A nanobody against a Mesorhizobium DUF2934 protein

A helical glutamate stood out on the target, a DUF2934 domain-containing protein from an unclassified Mesorhizobium: both CDR2 and CDR3 of the starting nanobody met it. All structures and binding effects here were computed, not measured, and may be mistaken.

Target sequence: MSGSSRKYMSTDELERDAEFHRRAEAFAKEMVAKIWSRSGYESPKWIGKQNAARERARASEAEIASRADDCPRDQRWSFNNRAPRRQVAA

Starting nanobody: QVQLQESGGGLVQAGGSLRLSCAASERSSVILTVGWFRQAPGREREFLAQIYIYSGSTYYAESVKDRTTISRDNAKNTVYLEMNNLNADDTGIYFCAASRSLGLGFYEDMNYWGQGTQVTVSS

Structure prediction before any mutation:
Amino acid sequence: MSGSSRKYMSTDELERDAEFHRRAEAFAKEMVAKIWSRSGYESPKWIGKQNAARERARASEAEIASRADDCPRDQRWSFNNRAPRRQVAA
Amino acid sequence: QVQLQESGGGLVQAGGSLRLSCAASERSSVILTVGWFRQAPGREREFLAQIYIYSGSTYYAESVKDRTTISRDNAKNTVYLEMNNLNADDTGIYFCAASRSLGLGFYEDMNYWGQGTQVTVSS
């Protein structure tokens, strides 16, 4: 997602974007560890992918956080009405 | 700085329920996720559940999802954990944790931890 468009995204869209990039970060972290354990090589490619994914996720997270300071709390929470669950771990 | 306080631990009968609370003593605009973990003696901390503070979206560990509910009370700045049908394997220290990220429910992603509350399930 482009950084400049985040201010126009809904909180749900920002959450999906952050989760996508956090999963990419976790996958890259696993690849770094796997390559290291097999060969002793610390892959700059996968470290770079891990860092880039983390930065993209953080941008969406920061946008959500900035809204919480200015926004009245929403009292109609999705978990009270059986909103679909999201899995965050493999 | 965020301070987390768990409450509701203690002795519970097998087949009973636990109801834990996690209150933040200071609100922070950077906290996006609150989760619950537990640790039995001699074992690693185990992820149980997490909730996204602003949307209310939830995630549960597969091993406990059928008997566990995480929820929040926005007015009280509090997150709750309910777990039913307890057995001896549920004995341990239960921790509330908070994160500045919307990422995975790994303990590595949590920035702040409560002191923990002991739950003991008797047979």
């Amino acid at each position: 997602m482009s950084g400049s468009s985040r201010k126009y995204m809904s909180t749900d869209e920002l959450e999906r974007d952050a989760e996508f990039h956090r999963r990419a970060e976790a996958f890259a972290k696993e690849m770094v560890a796997k390559i290291w354990s097999r060969s002793g090589y610390e892959s700059p490619k996968w470290i770079g992918k891990q860092n880039a994914a983390r930065e993209r996720a953080r941008a969406s997270e920061a946008e959500i956080a900035s809204r919480a300071d200015d926004c009245p709390r929403d009292q109609r929470w999705s978990f009270n009405n059986r909103a679909p669950r999201r899995q965050v771990a493999a | 700085q965020v301070q987390l306080q768990e409450s509701g631990g203690g002795l519970v009968q097998a087949g009973g329920s636990l109801r834990l609370s996690c209150a933040a003593s200071e609100r922070s605009s950077v906290i996006l996720t609150v989760g619950w973990f537990r640790q039995a003696p001699g074992r690693e901390r185990e992820f149980l559940a997490q909730i996204y503070i602003y949307s209310g979206s939830t995630y549960y560990a597969e091993s406990v999802k059928d008997r566990t509910t995480i929820s929040r009370d926005n007015a009280k700045n509090t997150v709750y954990l309910e777990m039913n049908n307890l057995n001896a394997d549920d004995t341990g220290i239960y921790f509330c944790a908070a994160s500045r990220s919307l990422g995975l429910g790994f303990y590595e992603d949590m920035n702040y931890w409560g002191q923990g509350t002991q739950v003991t399930v008797s047979s």

Numbering runs sequentially along each chain. That glutamate, target E15, accepted a hydrogen bond from binder S55 and lay against binder Y52 and L102. Elsewhere, binder L32 rested on target E61, and binder R27 sat near the like-charged target R73. Each step mutated the parent sequence, meaning the best design up to then, and was compared with it.

1. Y to S at position 52, R to K at position 100 and L to F at position 104 worsened predicted affinity. Binder Y52 had lain against target E15 and E19, hydrogen bonding to the latter, while the other two residues only grazed the target. The variant could not be placed reliably. Losing the tyrosine was a plausible but unisolated cause.

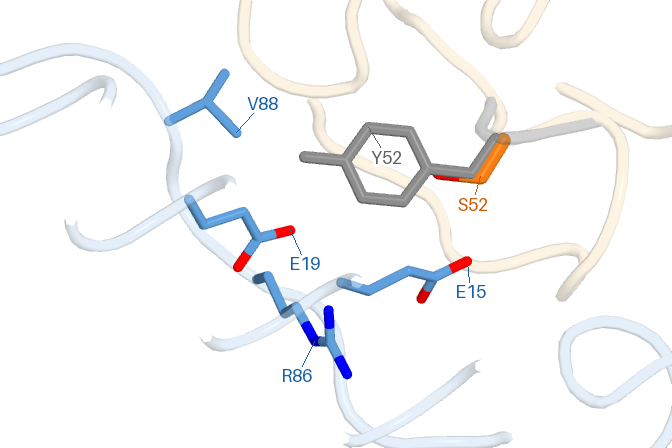
Y to S at position 52 on the parent's pose, with the old side chain gray, the new one orange and target E15 and E19 blue. Each close-up shows one of several predicted models, with close polar atoms joined by dashes; the discussion ignores those that don't recur across predictions.

2. For L to N at position 102, the computed change in binding was a decrease. This CDR3 leucine had nestled against target E15, A18 and E61, its backbone hydrogen bonded to E61. No dependable pose emerged, but a polar amide probably suited the alanine and the glutamates' carbon stems less well.

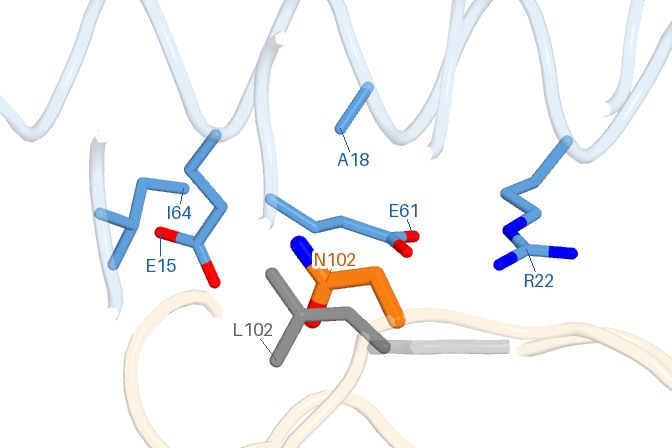
L to N at position 102, with target E15, A18 and E61.

3. With Y to R at position 54, S to R at position 101 and Y to P at position 107, predicted affinity rose, and all three were carried forward. Binder Y54 had leaned on target I64 and A68; R54 kept the I64 contact and hydrogen bonded to the backbone of target I64 and R67. Arginine may suit this helix end, where carbonyls tend to be exposed. The pose shifted, and binder R27 gained a salt bridge to target D69. Binder R101 pressed against target R22 despite their like charges, and position 107 remained without steady contact. No mutation could be credited alone.

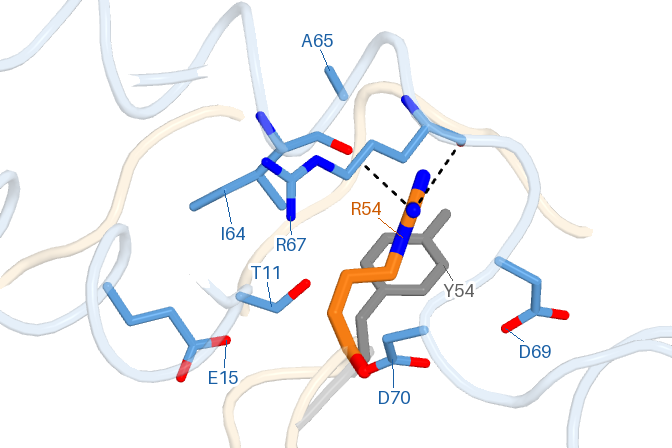
Y to R at position 54, the old binder overlaid on the new pose, with target I64, R67 and D69.

4. The variant with Y to R at position 52, S to P at position 57 and L to E at position 104 had an estimated affinity far below the parent's, and no trustworthy pose. It replaced the tyrosine at target E15 and E19 and a leucine resting on target R23. Proline might also have distorted CDR2, but these effects could not be separated.

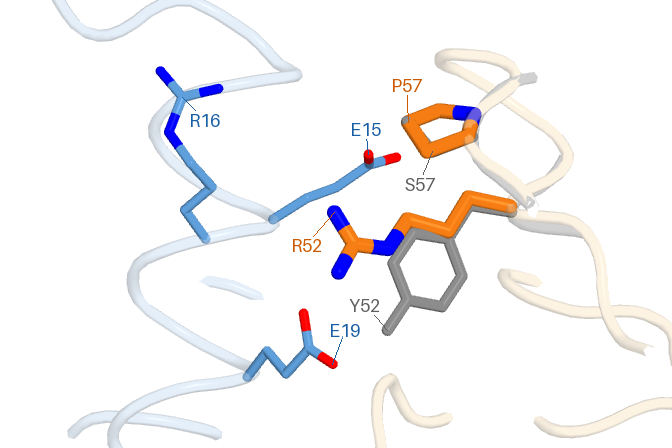
Y to R at position 52 and S to P at position 57 on the parent's pose, with target E15, R16 and E19.

5. For I to F at position 53, the predicted binding outlook was strongly negative. The isoleucine had only brushed target W77, and the variant's placement was uncertain, so contacts did not explain the loss. The larger ring may have disturbed CDR2.

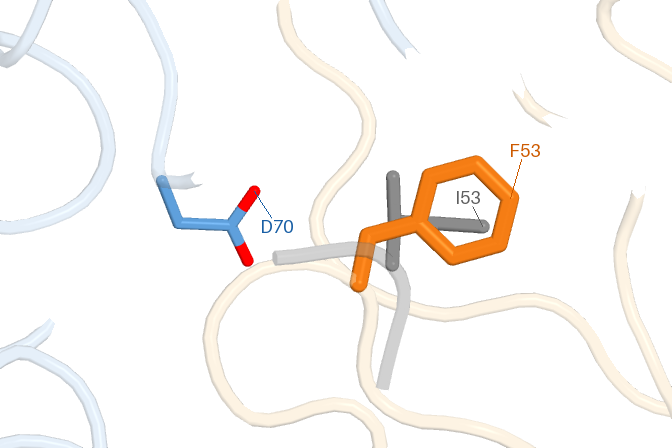
I to F at position 53 on the parent's pose, with target D70.

6. R to N at position 54 worsened modelled affinity and left no reliable pose. Asparagine can donate hydrogen bonds, but it is uncharged and was probably too short to reach the backbone of target I64 and R67 as arginine had.

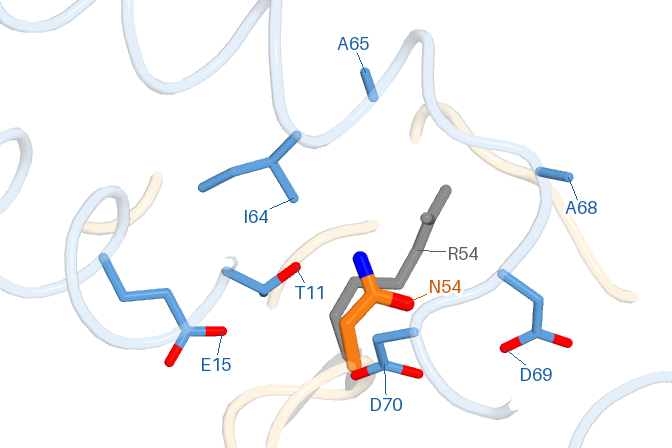
R to N at position 54 on the parent's pose, with target I64, A68 and D69.

7. For R to K at position 27, V to N at position 30 and S to T at position 55, the computed change in binding was a large decrease. Binder R27 had paired with target D69, V30 had grazed target A65, and S55 had hydrogen bonded to target E15. Keeping the charge and hydroxyl did not suffice in this combination, which lacked a credible pose.

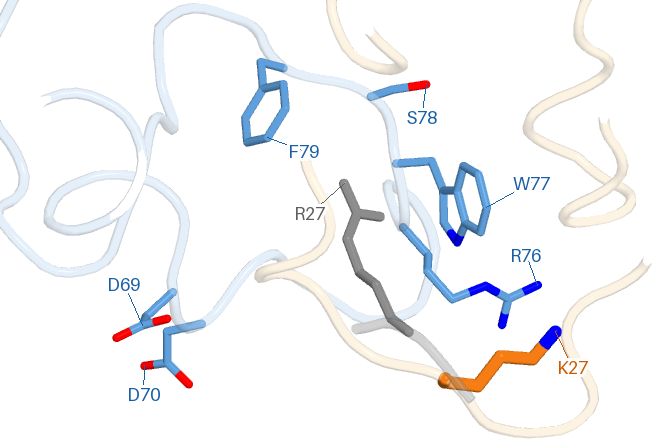
R to K at position 27, with target D69, D70 and W77.

8. With Y to L at position 52, predicted affinity fell sharply, and the binder could not be positioned with confidence. This step isolated the tyrosine. Leucine offered neither a flat ring for target E15 nor a hydroxyl for target E19, suggesting that hydrophobic bulk alone was insufficient.

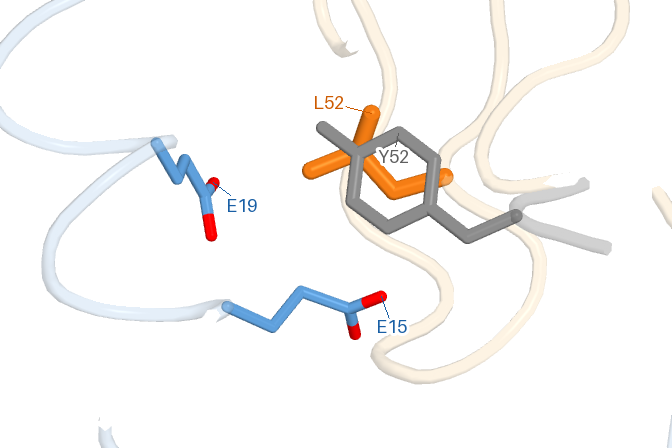
Y to L at position 52, with target E15 and E19.

9. The variant with S to I at position 57 had a higher estimated affinity and became the parent sequence. Serine had scarcely reached target E15. In a shifted pose, both isoleucine and binder Y59 lay against target R86. The added nonpolar surface probably helped CDR2 cover more of the target.

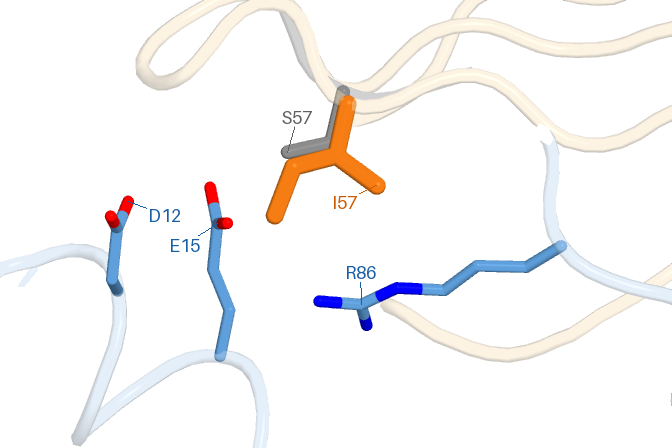
S to I at position 57, the old binder overlaid on the new pose, with target D12, E15 and R86.

10. For R to S at position 54, the predicted binding outlook was strongly negative. Arginine had bonded to the backbone of target I64 and R67 and, by now, formed a salt bridge with target D69. Serine merely skimmed target T11, E15 and I64. As the pose moved, binder L32 lost target I64, and new contacts from binder I53 and N77 to target W77 apparently did not compensate.

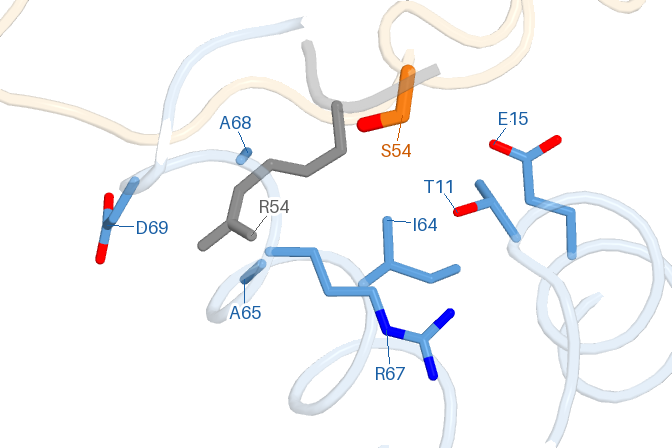
R to S at position 54, with target I64, R67 and D69.

11. R to K at position 27, R to I at position 54 and L to V at position 104 greatly worsened predicted affinity, leaving the pose unresolved. Both arginines had paired with target D69, whereas the leucine had made only glancing contact. Isoleucine's inability to form side-chain hydrogen bonds fitted the earlier losses at position 54, though the other mutations may have contributed.

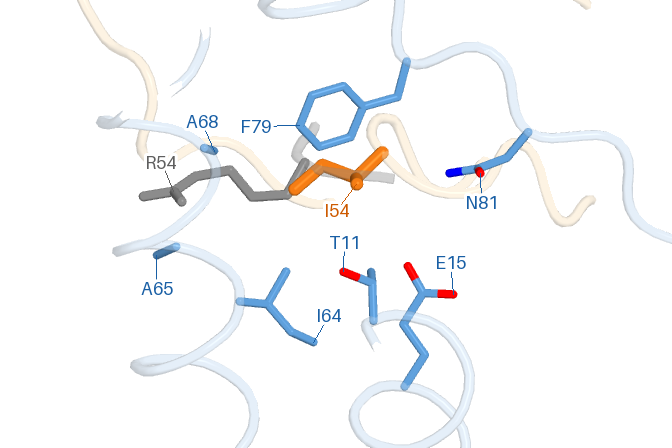
R to I at position 54, with target I64, A65 and A68.

12. For L to F at position 32, I to V at position 53 and R to N at position 101, the computed change in binding was a large decrease. The binder adopted a different pose, yet position 32 still met target E61 and I64, position 101 still met target R22, and position 53 still had no steady partner. These contacts did not explain the loss.

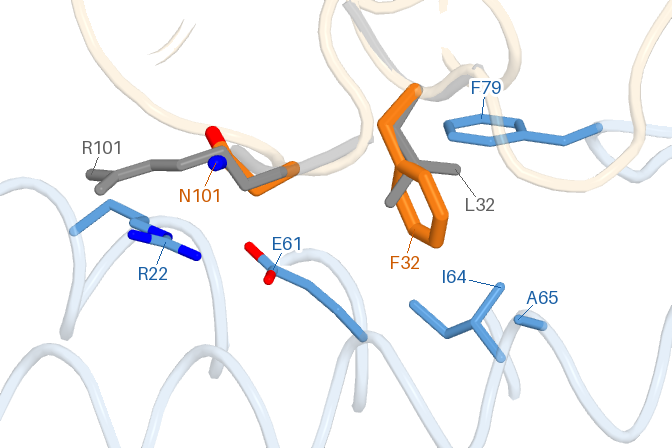
L to F at position 32 and R to N at position 101, the old binder overlaid on the new pose, with target R22, E61 and I64.

13. With L to V at position 102, predicted affinity rose, and the mutation was kept. Valine retained the contacts with target E15 and A18 and the backbone hydrogen bond to target E61, while its packing moved from E61 to target E19. A compact nonpolar side chain seemed to fit this helix face better.

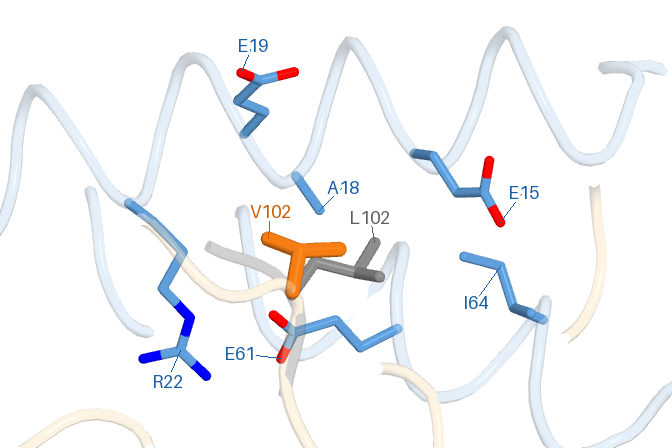
L to V at position 102, with target E15, A18, E19 and E61.

14. The variant with L to H at position 104, G to D at position 105 and F to H at position 106 had a lower estimated affinity than the parent. Binder L104 had spread across target E19, R22 and R23, whereas H104 only brushed R22. The other two positions had little or no contact before or after. Lost leucine packing was one plausible cause, although the shifted pose brought binder R54 against target T11 and binder V102 against target E61.

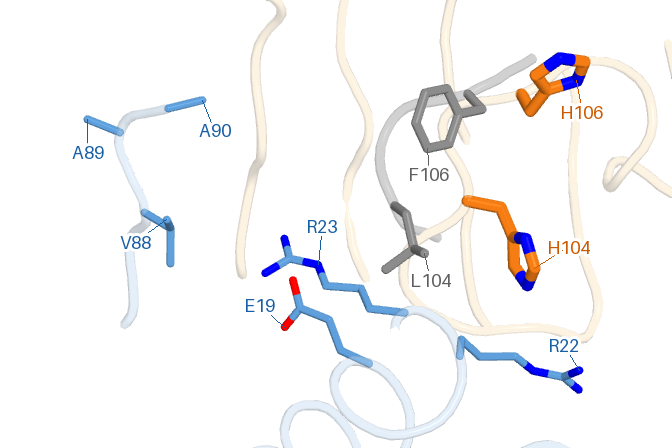
L to H at position 104 and F to H at position 106, with target E19, R22, R23 and A89.

15. For V to I at position 30, the predicted binding outlook was about neutral, and the parent sequence stayed. The pose shifted, but either residue only grazed target A65, so the extra carbon seemed to add little.

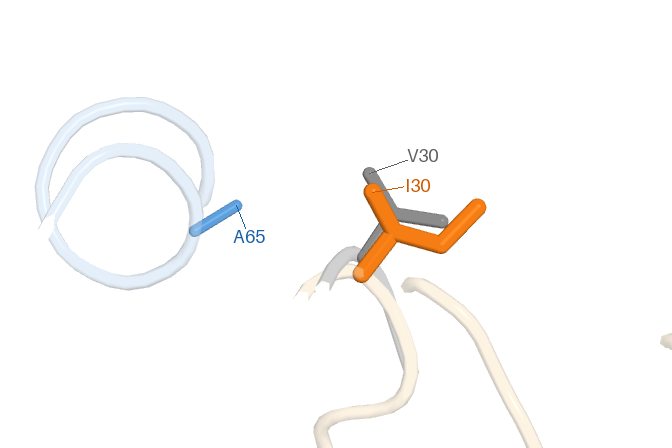
V to I at position 30, with target A65.

16. F to S at position 106 roughly maintained predicted affinity and was not adopted. A faint contact with target A89 disappeared, and binder R54 reached target T11 as the pose shifted. The ring appeared dispensable.

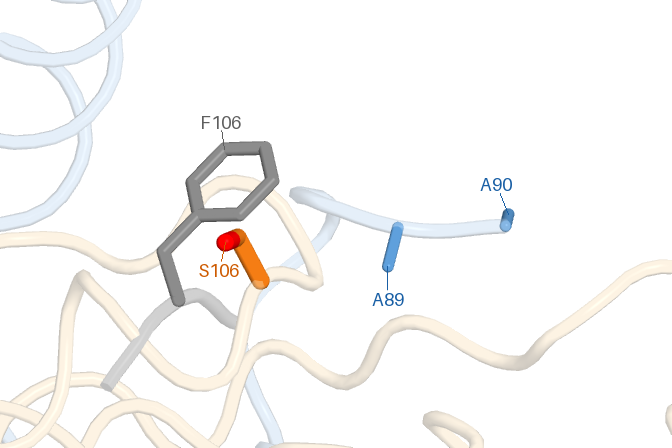
F to S at position 106, with target A89 and A90.

The best design came from step 13 and was predicted to bind far better than the start, with moderate confidence in its modelled interface. It carried Y to R at position 54, S to I at position 57, S to R at position 101, L to V at position 102 and Y to P at position 107.

Final nanobody: QVQLQESGGGLVQAGGSLRLSCAASERSSVILTVGWFRQAPGREREFLAQIYIRSGITYYAESVKDRTTISRDNAKNTVYLEMNNLNADDTGIYFCAASRRVGLGFPEDMNYWGQGTQVTVSS

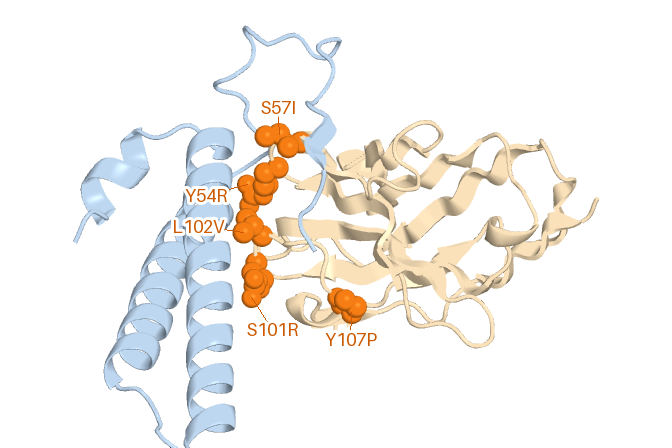
The final complex, with the target pale blue, the binder pale orange and side chains that differ from the start as orange spheres.

The predictions favored an interface carried by CDR2 and CDR3. In CDR2, they preferred tyrosine at position 52 against target E15, arginine at 54 reaching the backbone of target I64 and R67, and nonpolar isoleucine at 57, which finally rested on target D12. In CDR3, they preferred compact valine at 102 against target E15, A18 and E19.

Other contacts in the final model were never tested singly. Binder R27 paired with target D69 and D70, and binder S55 and Y59 hydrogen bonded to target E15 and E19, respectively. Binder L32 covered target E61 and I64, while binder L104 covered target E19, R22 and R23.

The predictions argued against leucine at binder position 52, phenylalanine at 53, short polar residues at 54 and asparagine at 102. Although the site was rich in charged residues, they favored pairing arginines at its acidic loop with close nonpolar packing along its helices.